The target is a DUF4087 domain-containing protein from Gammaproteobacteria.

Target sequence: MKYFVILVSCIIIFSLWPSWSDGPYEVYWIDGEKSLGYSLGEGAYIRRIESPRKMEANEKYISMYACPDDSCGFYYIDKTKDHQFAEASEFVFGPYTKAKFMELQQTMLLPKLDTE

Starting antibody Fv, numbered sequentially along its heavy (H:) and light (L:) chains: VH: QVQLQQSDAELVKPGASVKISCKASGYVFTNYYIHWVKQKPEQGLEWIGYINPSSGTGKYNEKFKGKATLTADKSSSTAYMQLNSLTSEDSAVYFCKMEQGFYWGQGTTLTVSS VL: DIVMTQSQKFMSTSLGNRVSVTCKASQNVGNHVAWFQQKPGQSPKTLIYSATIRFSGVPDRFTGSGSGTDFTLTINNVQSEDLAEYFCQQGYAIPLTFGGGTKLEIK

Predicted complex (target, then binder):
């Protein structure tokens, strides 16, 4: 019992795994802030958006509710246009209001977020 | 090849202002925040703040609010730090660096002397 | 503000030895600690981030360990080019803060 609990605790170290991930996209903590980033491997990231709160992904898109600079809004990422040398403006879109984002979810088939 | 090239050393009088530049090359400038750090001999390193070059917003160490103003120019891939109302306590080497500590500029020595 | 304390200001060792540079945070900072190397007359360079992860191109003789409040940078098989000052930094909360530094001398 005691060794099993210790072994399980050692194996499941949440600080070693990202809290959320989808392919190269991971939520990580750096410089006093939680961010969504594009992983370069070896724990290095390109920041894509600051202060993510909710995220869902499908094969093409990531839908996101985030609060960069304490200003909250809805975002989506077009994963098909992103790579380690891309500028964010080419594939990160937002912020949108909830109403506008729900319209985009339907017309573009973005991943649904729990907007409650 | 990533490089952060800072402007030359400055010798200025008390009460003046100075603007230190940090020109980035070899990567997509808007993908990474730029941090600024002050180093005095025997006093170590102090974090001043950062600038998001994509949005132009940043955050400051409370100690440097009113002293430092951080900006970025996307068209020239250059970050700037303006230091106001200079005193001898502002004499130091100032570094820019990419977030996560990937790369550092070579440093800019500021000497404030009457 | 979170205080990062490096209790050893100077350390002296010989080539091939193993040395440990320690850093203590005034509160729990998780694994959000970085280590920097600054050689005389140069700007700092990143060695370790997230307490244990080597930055690209850093030799594997540099290892980071610890979490919470107690952190260690270990240099195995010390080389002559390791003559430098070593700083820890917490990245848990703004303002980001640095340790006072540890100067490594090689005899």
């Amino acid at each position: 019992m005691k060794y099993f609990v210790i072994l399980v605790s050692c194996i499941i170290i949440f600080s070693l795994w990202p809290s959320w991930s989808d392919g190269p996209y991971e939520v990580y903590w750096i410089d006093g802030e939680k961010s969504l980033g594009y992983s370069l491997g070896e724990g290095a990231y390109i920041r894509r958006i600051e202060s993510p709160r909710k995220m869902e992904a499908n094969e093409k898109y990531i839908s996101m509710y985030a609060c960069p600079d304490d200003s909250c809004g809805f975002y989506y990422i077009d994963k098909t246009k992103d790579h380690q040398f891309a500028e964010a403006s080419e594939f990160v879109f937002g912020p949108y209001t909830k109403a506008k984002f729900m319209e985009l979810q339907q017309t573009m088939l973005l991943p649904k977020l729990d907007t409650e | 090849q990533v490089q952060l090239q800072q402007s030359d050393a400055e010798l200025v009088k008390p009460g003046a202002s100075v603007k230190i530049s940090c020109k980035a090359s070899g990567y997509v400038f808007t993908n990474y925040y730029i941090h600024w750090v002050k180093q005095k001999p025997e006093q170590g390193l102090e974090w001043i703040g950062y600038i998001n070059p994509s949005s132009g917003t940043g955050k400051y160490n409370e100690k440097f609010k009113g002293k430092a103003t951080l900006t970025a120019d996307k068209s020239s891939s250059t970050a700037y730090m303006q230091l106001n109302s200079l005193t001898s306590e502002d004499s130091a080497v100032y570094f820019c660096k990419m977030e996560q500590g990937f790369y550092w500029g070579q440093g800019t020595t500021l000497t404030v002397s009457s | 503000d979170i205080v990062m304390t490096q209790s050893q200001k100077f350390m002296s060792t010989s080539l091939g030895n193993r040395v440990s540079v320690t850093c203590k945070a005034s509160q729990n900072v998780g694994n959000h600690v970085a280590w920097f190397q600054q050689k005389p007359g140069q700007s700092p360079k990143t060695l370790i981030y997230s307490a244990t992860i080597r930055f690209s191109g850093v030799p594997d003789r540099f290892t980071g360990s610890g979490s919470g409040t107690d952190f260690t940078l270990t240099i195995n098989n010390v080389q002559s080019e390791d003559l430098a000052e070593y700083f820890c930094q917490q990245g848990y909360a703004i303002p980001l803060t640095f340790g006072g530094g540890t100067k490594l001398e090689i005899k």

All structures and all gains, losses and ties described here are computed, not measured.

## Mutant 1: L:I94R

L:I94, in CDR-L3, only grazes the target's D31 and E33 (unprefixed residues always belong to the target). Arginine here is predicted to strengthen binding, and the mutant becomes the current lead. L:R94 hydrogen-bonds to the D31 backbone and forms a salt bridge with E33. H:K59 gives up its own bridge to E33 and H:Q100 its backbone bond to D31, but a long, positive side chain apparently suits this acidic patch enough to compensate.

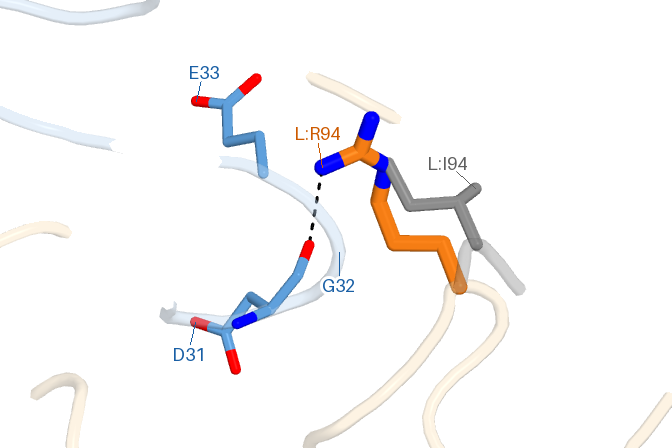
L:I94R beside D31, G32 and E33, with the old side chain gray, the new one orange and target residues blue. Dashes in these pictures mark polar contacts in a single prediction; only those that persist from model to model count as bonds in the text.

## Mutant 2: H:Y32E, L:Y92R

H:Y32 in CDR-H1 brushes L40, Y45 and I46, while L:Y92 in CDR-L3 rests on W29 and bonds to it through the backbone. The predicted effect is negative. H:E32 makes only glancing contacts, and L:R92 stays against W29 without the bond. Charges may suit these largely hydrophobic neighbors poorly, though either mutation could be responsible.

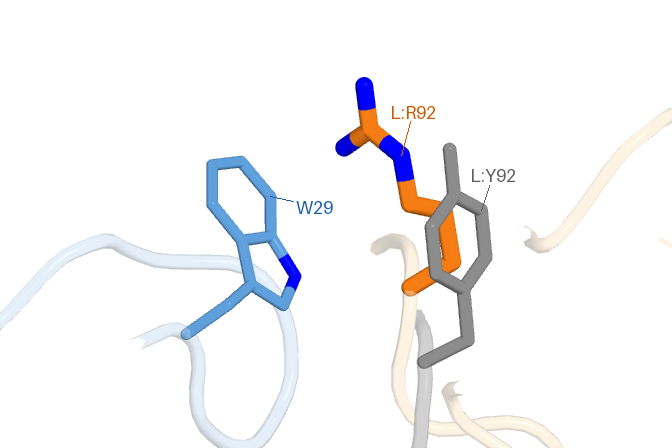
L:Y92R beside W29.

## Mutant 3: H:K59M

H:K59 in CDR-H2 now makes only faint contact with D69. Methionine comes out behind in the prediction and finds no steady partner. The lysine's charge probably helps near this acidic surface even without a salt bridge.

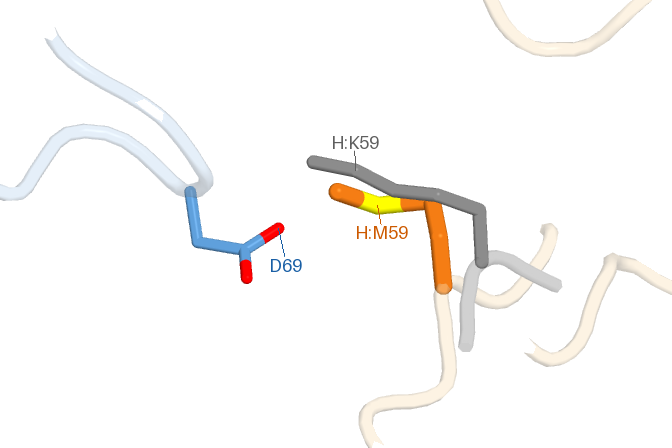
H:K59M near D69.

## Mutant 4: H:V28D

H:V28 in CDR-H1 lies against F85 and E87. The mutation is predicted to weaken binding. Aspartate loses the F85 contact and brings a negative charge close to E87, so it likely trades hydrophobic packing for repulsion.

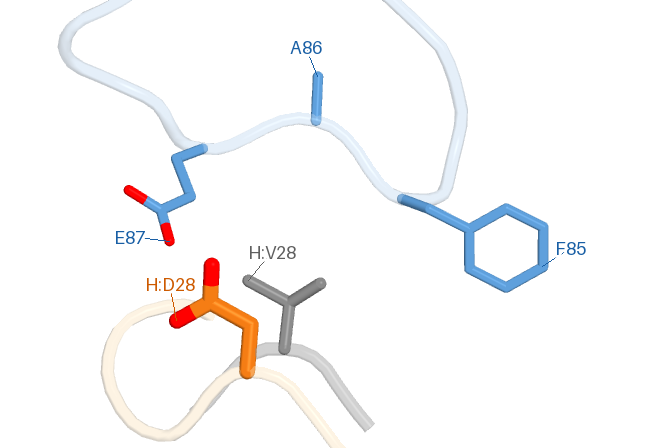
H:V28D with F85, A86 and E87.

## Mutant 5: H:Y33G, H:F102H, L:S50M, L:R94H

H:Y33 in CDR-H1 packs against R47 and E50 and hydrogen-bonds to E50. H:F102 in CDR-H3 covers A44, L:S50 in CDR-L2 skims G43, and L:R94 holds D31 and E33. This mutant falls far behind in the prediction. The first three positions lose steady contact, and L:H94 keeps the D31 bond but not the salt bridge. Losing two aromatic contacts and a charge pair plausibly explains the drop, although their shares are unknown.

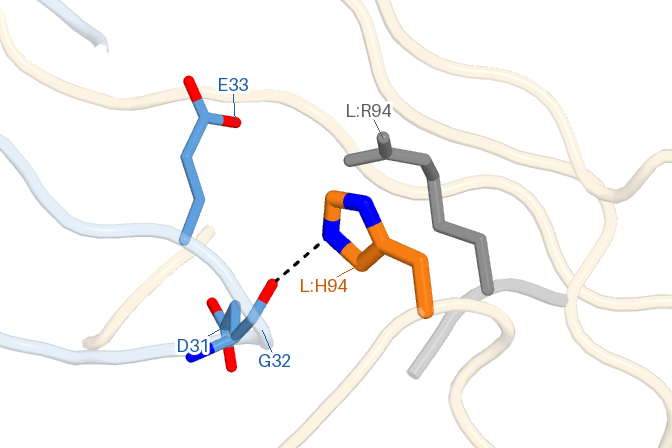
L:R94H with D31, G32 and E33.

## Mutant 6: H:V28I, H:E99D, H:Q100H, L:I53S

In CDR-H3, H:E99 forms a salt bridge with R47, H:Q100 bonds to the Y45 backbone, and both touch I30. H:V28 meets F85 and E87, and L:I53 in CDR-L2 leans on E42. The predicted effect is strongly negative. H:D99 keeps the bridge but leaves I30, and H:H100 exchanges the Y45 bond for bonds to Y28 and D31. H:I28 retains only F85, L:S53 loses E42, and the bridge from L:R94 to E33 breaks. A disturbed CDR-H3 fit is one possible cause among several.

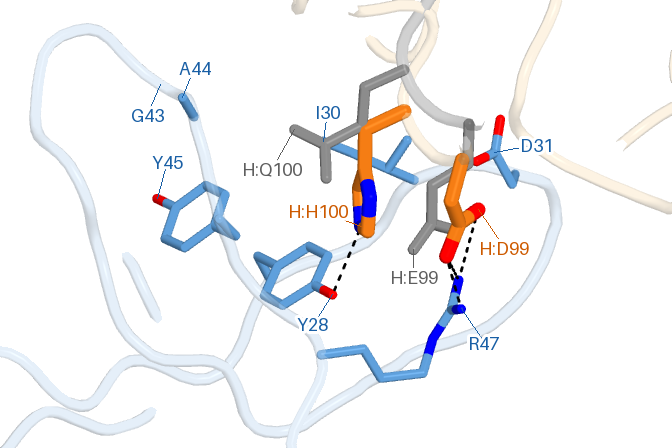
H:Q100H and H:E99D among Y28, I30, D31, G43, A44, Y45 and R47.

## Mutant 7: H:T57V, L:Y92F

H:T57 in CDR-H2 touches and hydrogen-bonds to D69, and L:Y92 sits on W29. The pair comes out ahead in the prediction and is carried forward as the current lead. Each mutation removes a hydroxyl while preserving shape. L:F92 keeps both the packing and the backbone bond to W29. H:V57 still touches D69, which now bonds to H:N52 and H:S55, while H:Y50 gains a bond to E50. This rearrangement may explain the gain, but neither mutation is tested alone.

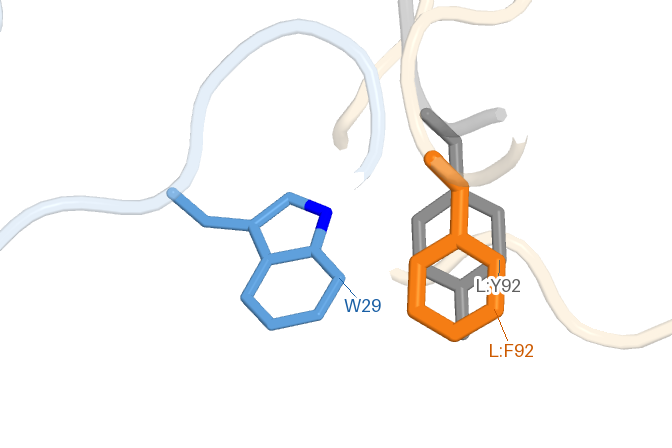
L:Y92F beside W29.

## Mutant 8: L:G91T, L:A93S

In CDR-L3, L:G91 makes backbone-to-backbone bonds with D31 and G32, and L:A93 just reaches G32. Predicted binding is essentially unchanged, so the current lead stays. L:T91 keeps only the D31 bond, and L:S93 remains peripheral. Neither hydroxyl appears to find a useful partner.

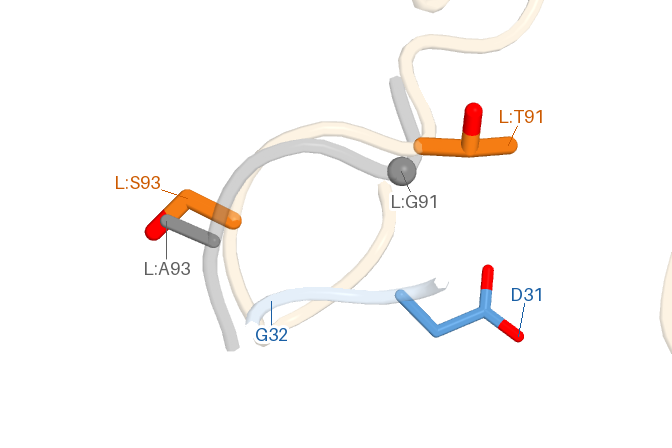
L:G91T and L:A93S near D31 and G32.

## Mutant 9: H:Y32H, H:S54N, H:G101D, L:T52S

H:Y32 packs against I46, whereas H:S54 (CDR-H2), H:G101 (CDR-H3) and L:T52 (CDR-L2) have no steady target contact. The predicted effect is positive, and all four pass into the current lead. H:H32 still meets I46, and the other three remain out of contact. Elsewhere, H:Q100 settles against Y45, and the G32 backbone bond moves from L:G91 to L:F92. These small shifts do not clearly explain the gain or single out a mutation.

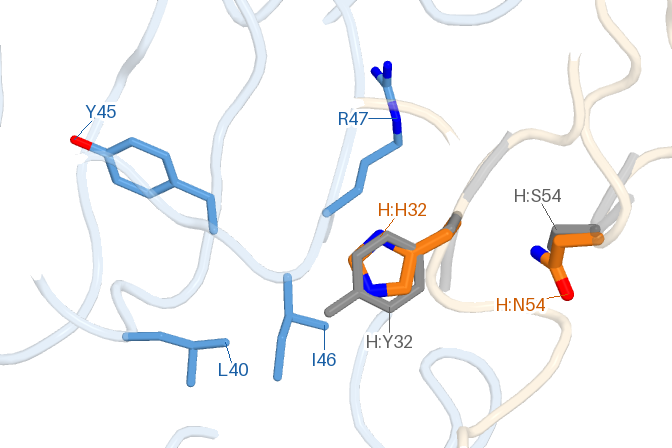
H:Y32H and H:S54N, shown with L40, Y45, I46 and R47.

## Mutant 10: H:H32Y, H:V57T, H:Q100H, L:F92Y

Three mutations restore starting residues where H:H32 meets I46, H:V57 meets D69 and L:F92 meets W29. The fourth replaces H:Q100, which touches I30 and Y45. Together they are predicted to weaken binding greatly. H:Y32 loosens on I46, H:T57 regains the D69 bond as H:N52 loses it, and L:Y92 keeps the same contacts. H:H100 retains the Y45 backbone bond, so contacts explain little. H:Q100H also appears in mutant 6, which makes it a suspect, but the reversions may undo earlier gains.

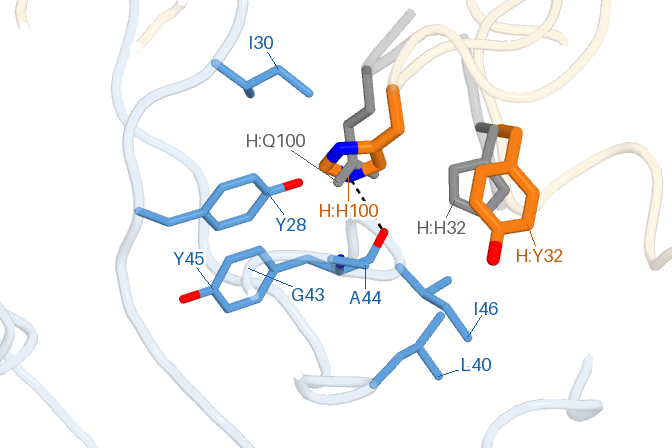
H:Q100H and H:H32Y with Y28, I30, L40, G43, A44, Y45 and I46.

## Mutant 11: L:L96F

L:L96 in CDR-L3 presses against D31. Phenylalanine alone has a large negative predicted effect. It still touches D31, but the backbone bonds from L:G91 to D31 and from L:F92 to G32 both disappear. The bulkier ring probably pushes the two loops apart.

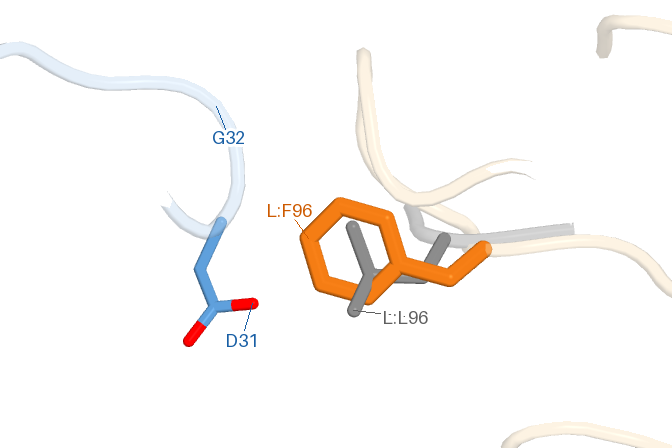
L:L96F beside D31 and G32.

## Mutant 12: H:Y33S, H:N52P, H:S55Y, L:I53A

H:Y33 engages R47 and E50, H:N52 and H:S55 bond to D69, and L:I53 touches E42. The combination comes out far behind in the prediction. H:S33 scarcely reaches R47, H:P52 only skims E50, and L:A53 loses contact. H:Y55 bonds to the R48 backbone, leaving both D69 hydrogen bonds broken. As in mutant 5, removing the H:Y33 ring is a likely contributor, though not an isolated one.

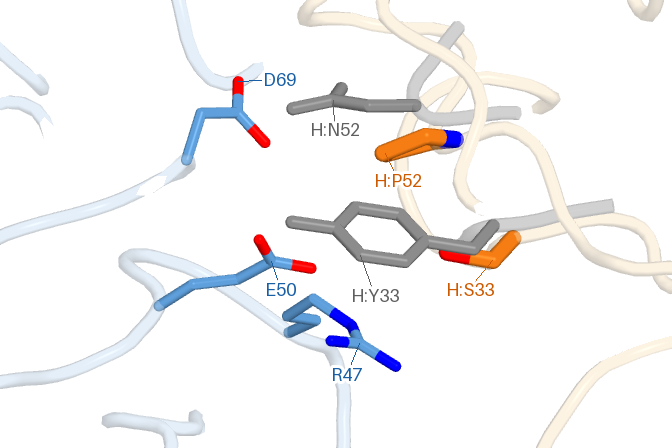
H:Y33S and H:N52P with R47, E50 and D69.

## Mutant 13: L:Y49F, L:A93V

Framework residue L:Y49 hydrogen-bonds to the E42 backbone, and L:A93 grazes G32. The prediction is about level, and neither mutation is kept. L:F49 loses the bond but rests on G43, while L:V93 stays marginal. The tyrosine hydroxyl seems dispensable, perhaps because ring packing makes up for it.

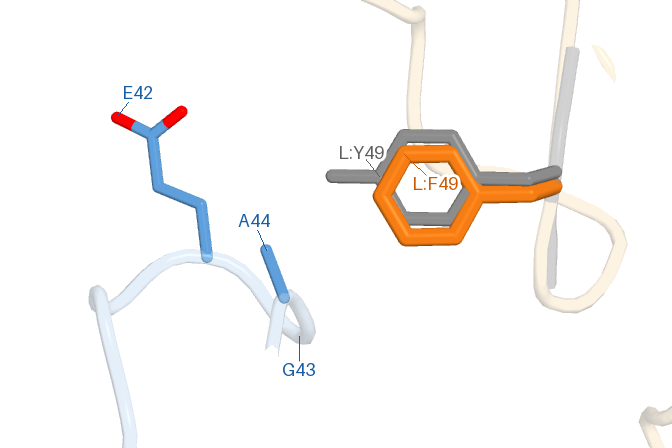
L:Y49F beside E42, G43 and A44.

## Mutant 14: H:E99V, L:G91S

H:E99 pairs with R47 and touches I30, despite lying near the like-charged D31, and L:G91 bonds to the D31 backbone. The mutant is predicted to weaken binding sharply. H:V99 has no steady contact, L:S91 switches its bond to G32, and H:N31 loses its backbone bond to R47. Since threonine is tolerated at L:91 in mutant 8, losing the glutamate is the likelier cause.

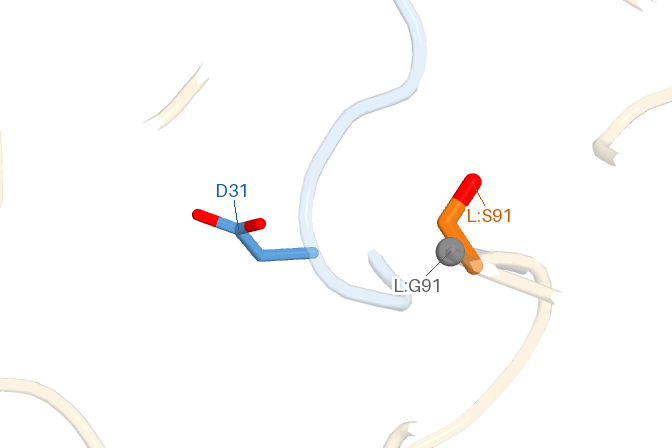
L:G91S near D31.

## Mutant 15: H:V28K, H:N31M, H:H32L, L:A93T

In CDR-H1, H:V28 touches F85, H:N31 bonds to the R47 and A86 backbones, and both H:N31 and H:H32 pack against I46. L:A93 lies at the edge of G32. The predicted effect is negative. H:K28 bonds to the F85 backbone and touches E87, but H:M31 loses both bonds, H:L32 barely reaches I46, and H:Y33 loses its E50 bond. L:T93 remains peripheral, so a loosened CDR-H1 is the probable explanation.

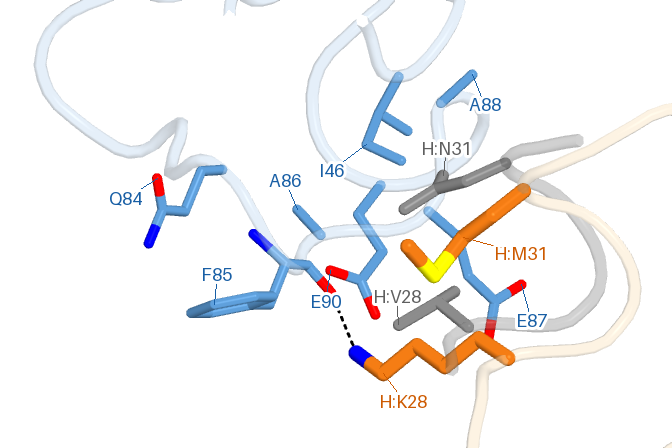
H:N31M and H:V28K with I46, Q84, F85, A86, E87, A88 and E90.

## What the predictions favor

The best design is mutant 9, predicted to bind far better than the start, with a confidently modelled interface. It carries H:Y32H, H:S54N, H:T57V, H:G101D, L:T52S, L:Y92F and L:I94R.

Final sequences: VH: QVQLQQSDAELVKPGASVKISCKASGYVFTNHYIHWVKQKPEQGLEWIGYINPNSGVGKYNEKFKGKATLTADKSSSTAYMQLNSLTSEDSAVYFCKMEQDFYWGQGTTLTVSS VL: DIVMTQSQKFMSTSLGNRVSVTCKASQNVGNHVAWFQQKPGQSPKTLIYSASIRFSGVPDRFTGSGSGTDFTLTINNVQSEDLAEYFCQQGFARPLTFGGGTKLEIK

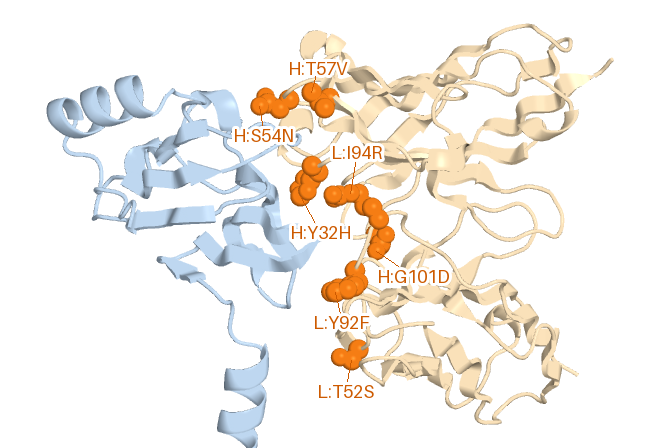
The final complex, with the target pale blue, the binder pale orange and side chains that differ from the start as orange spheres.

Around the target's W29 to E33, the predictions favor an aromatic ring at L:92, arginine at L:94, leucine rather than phenylalanine at L:96, and intact CDR-L3 backbone bonds. Single mutations also support lysine over methionine at H:59, which ends up paired with D70, and valine over aspartate at H:28, against F85.

Along Y45 to E50, the evidence comes from combined mutations. It favors keeping glutamate at H:99 for R47, glutamine at H:100 for Y45, tyrosine at H:33 for R47 and E50, and asparagine at H:31 with histidine at H:32 for I46. D69 appears well served by hydrogen-bond donors at H:52 and H:55 beside valine at H:57. L:93 tolerates small substitutions, and L:49 can spare its hydroxyl.

The changes to avoid are extra bulk against D31, an acid near E87, loss of positive charge facing the acidic loops, and removal of the side chains that hold R47.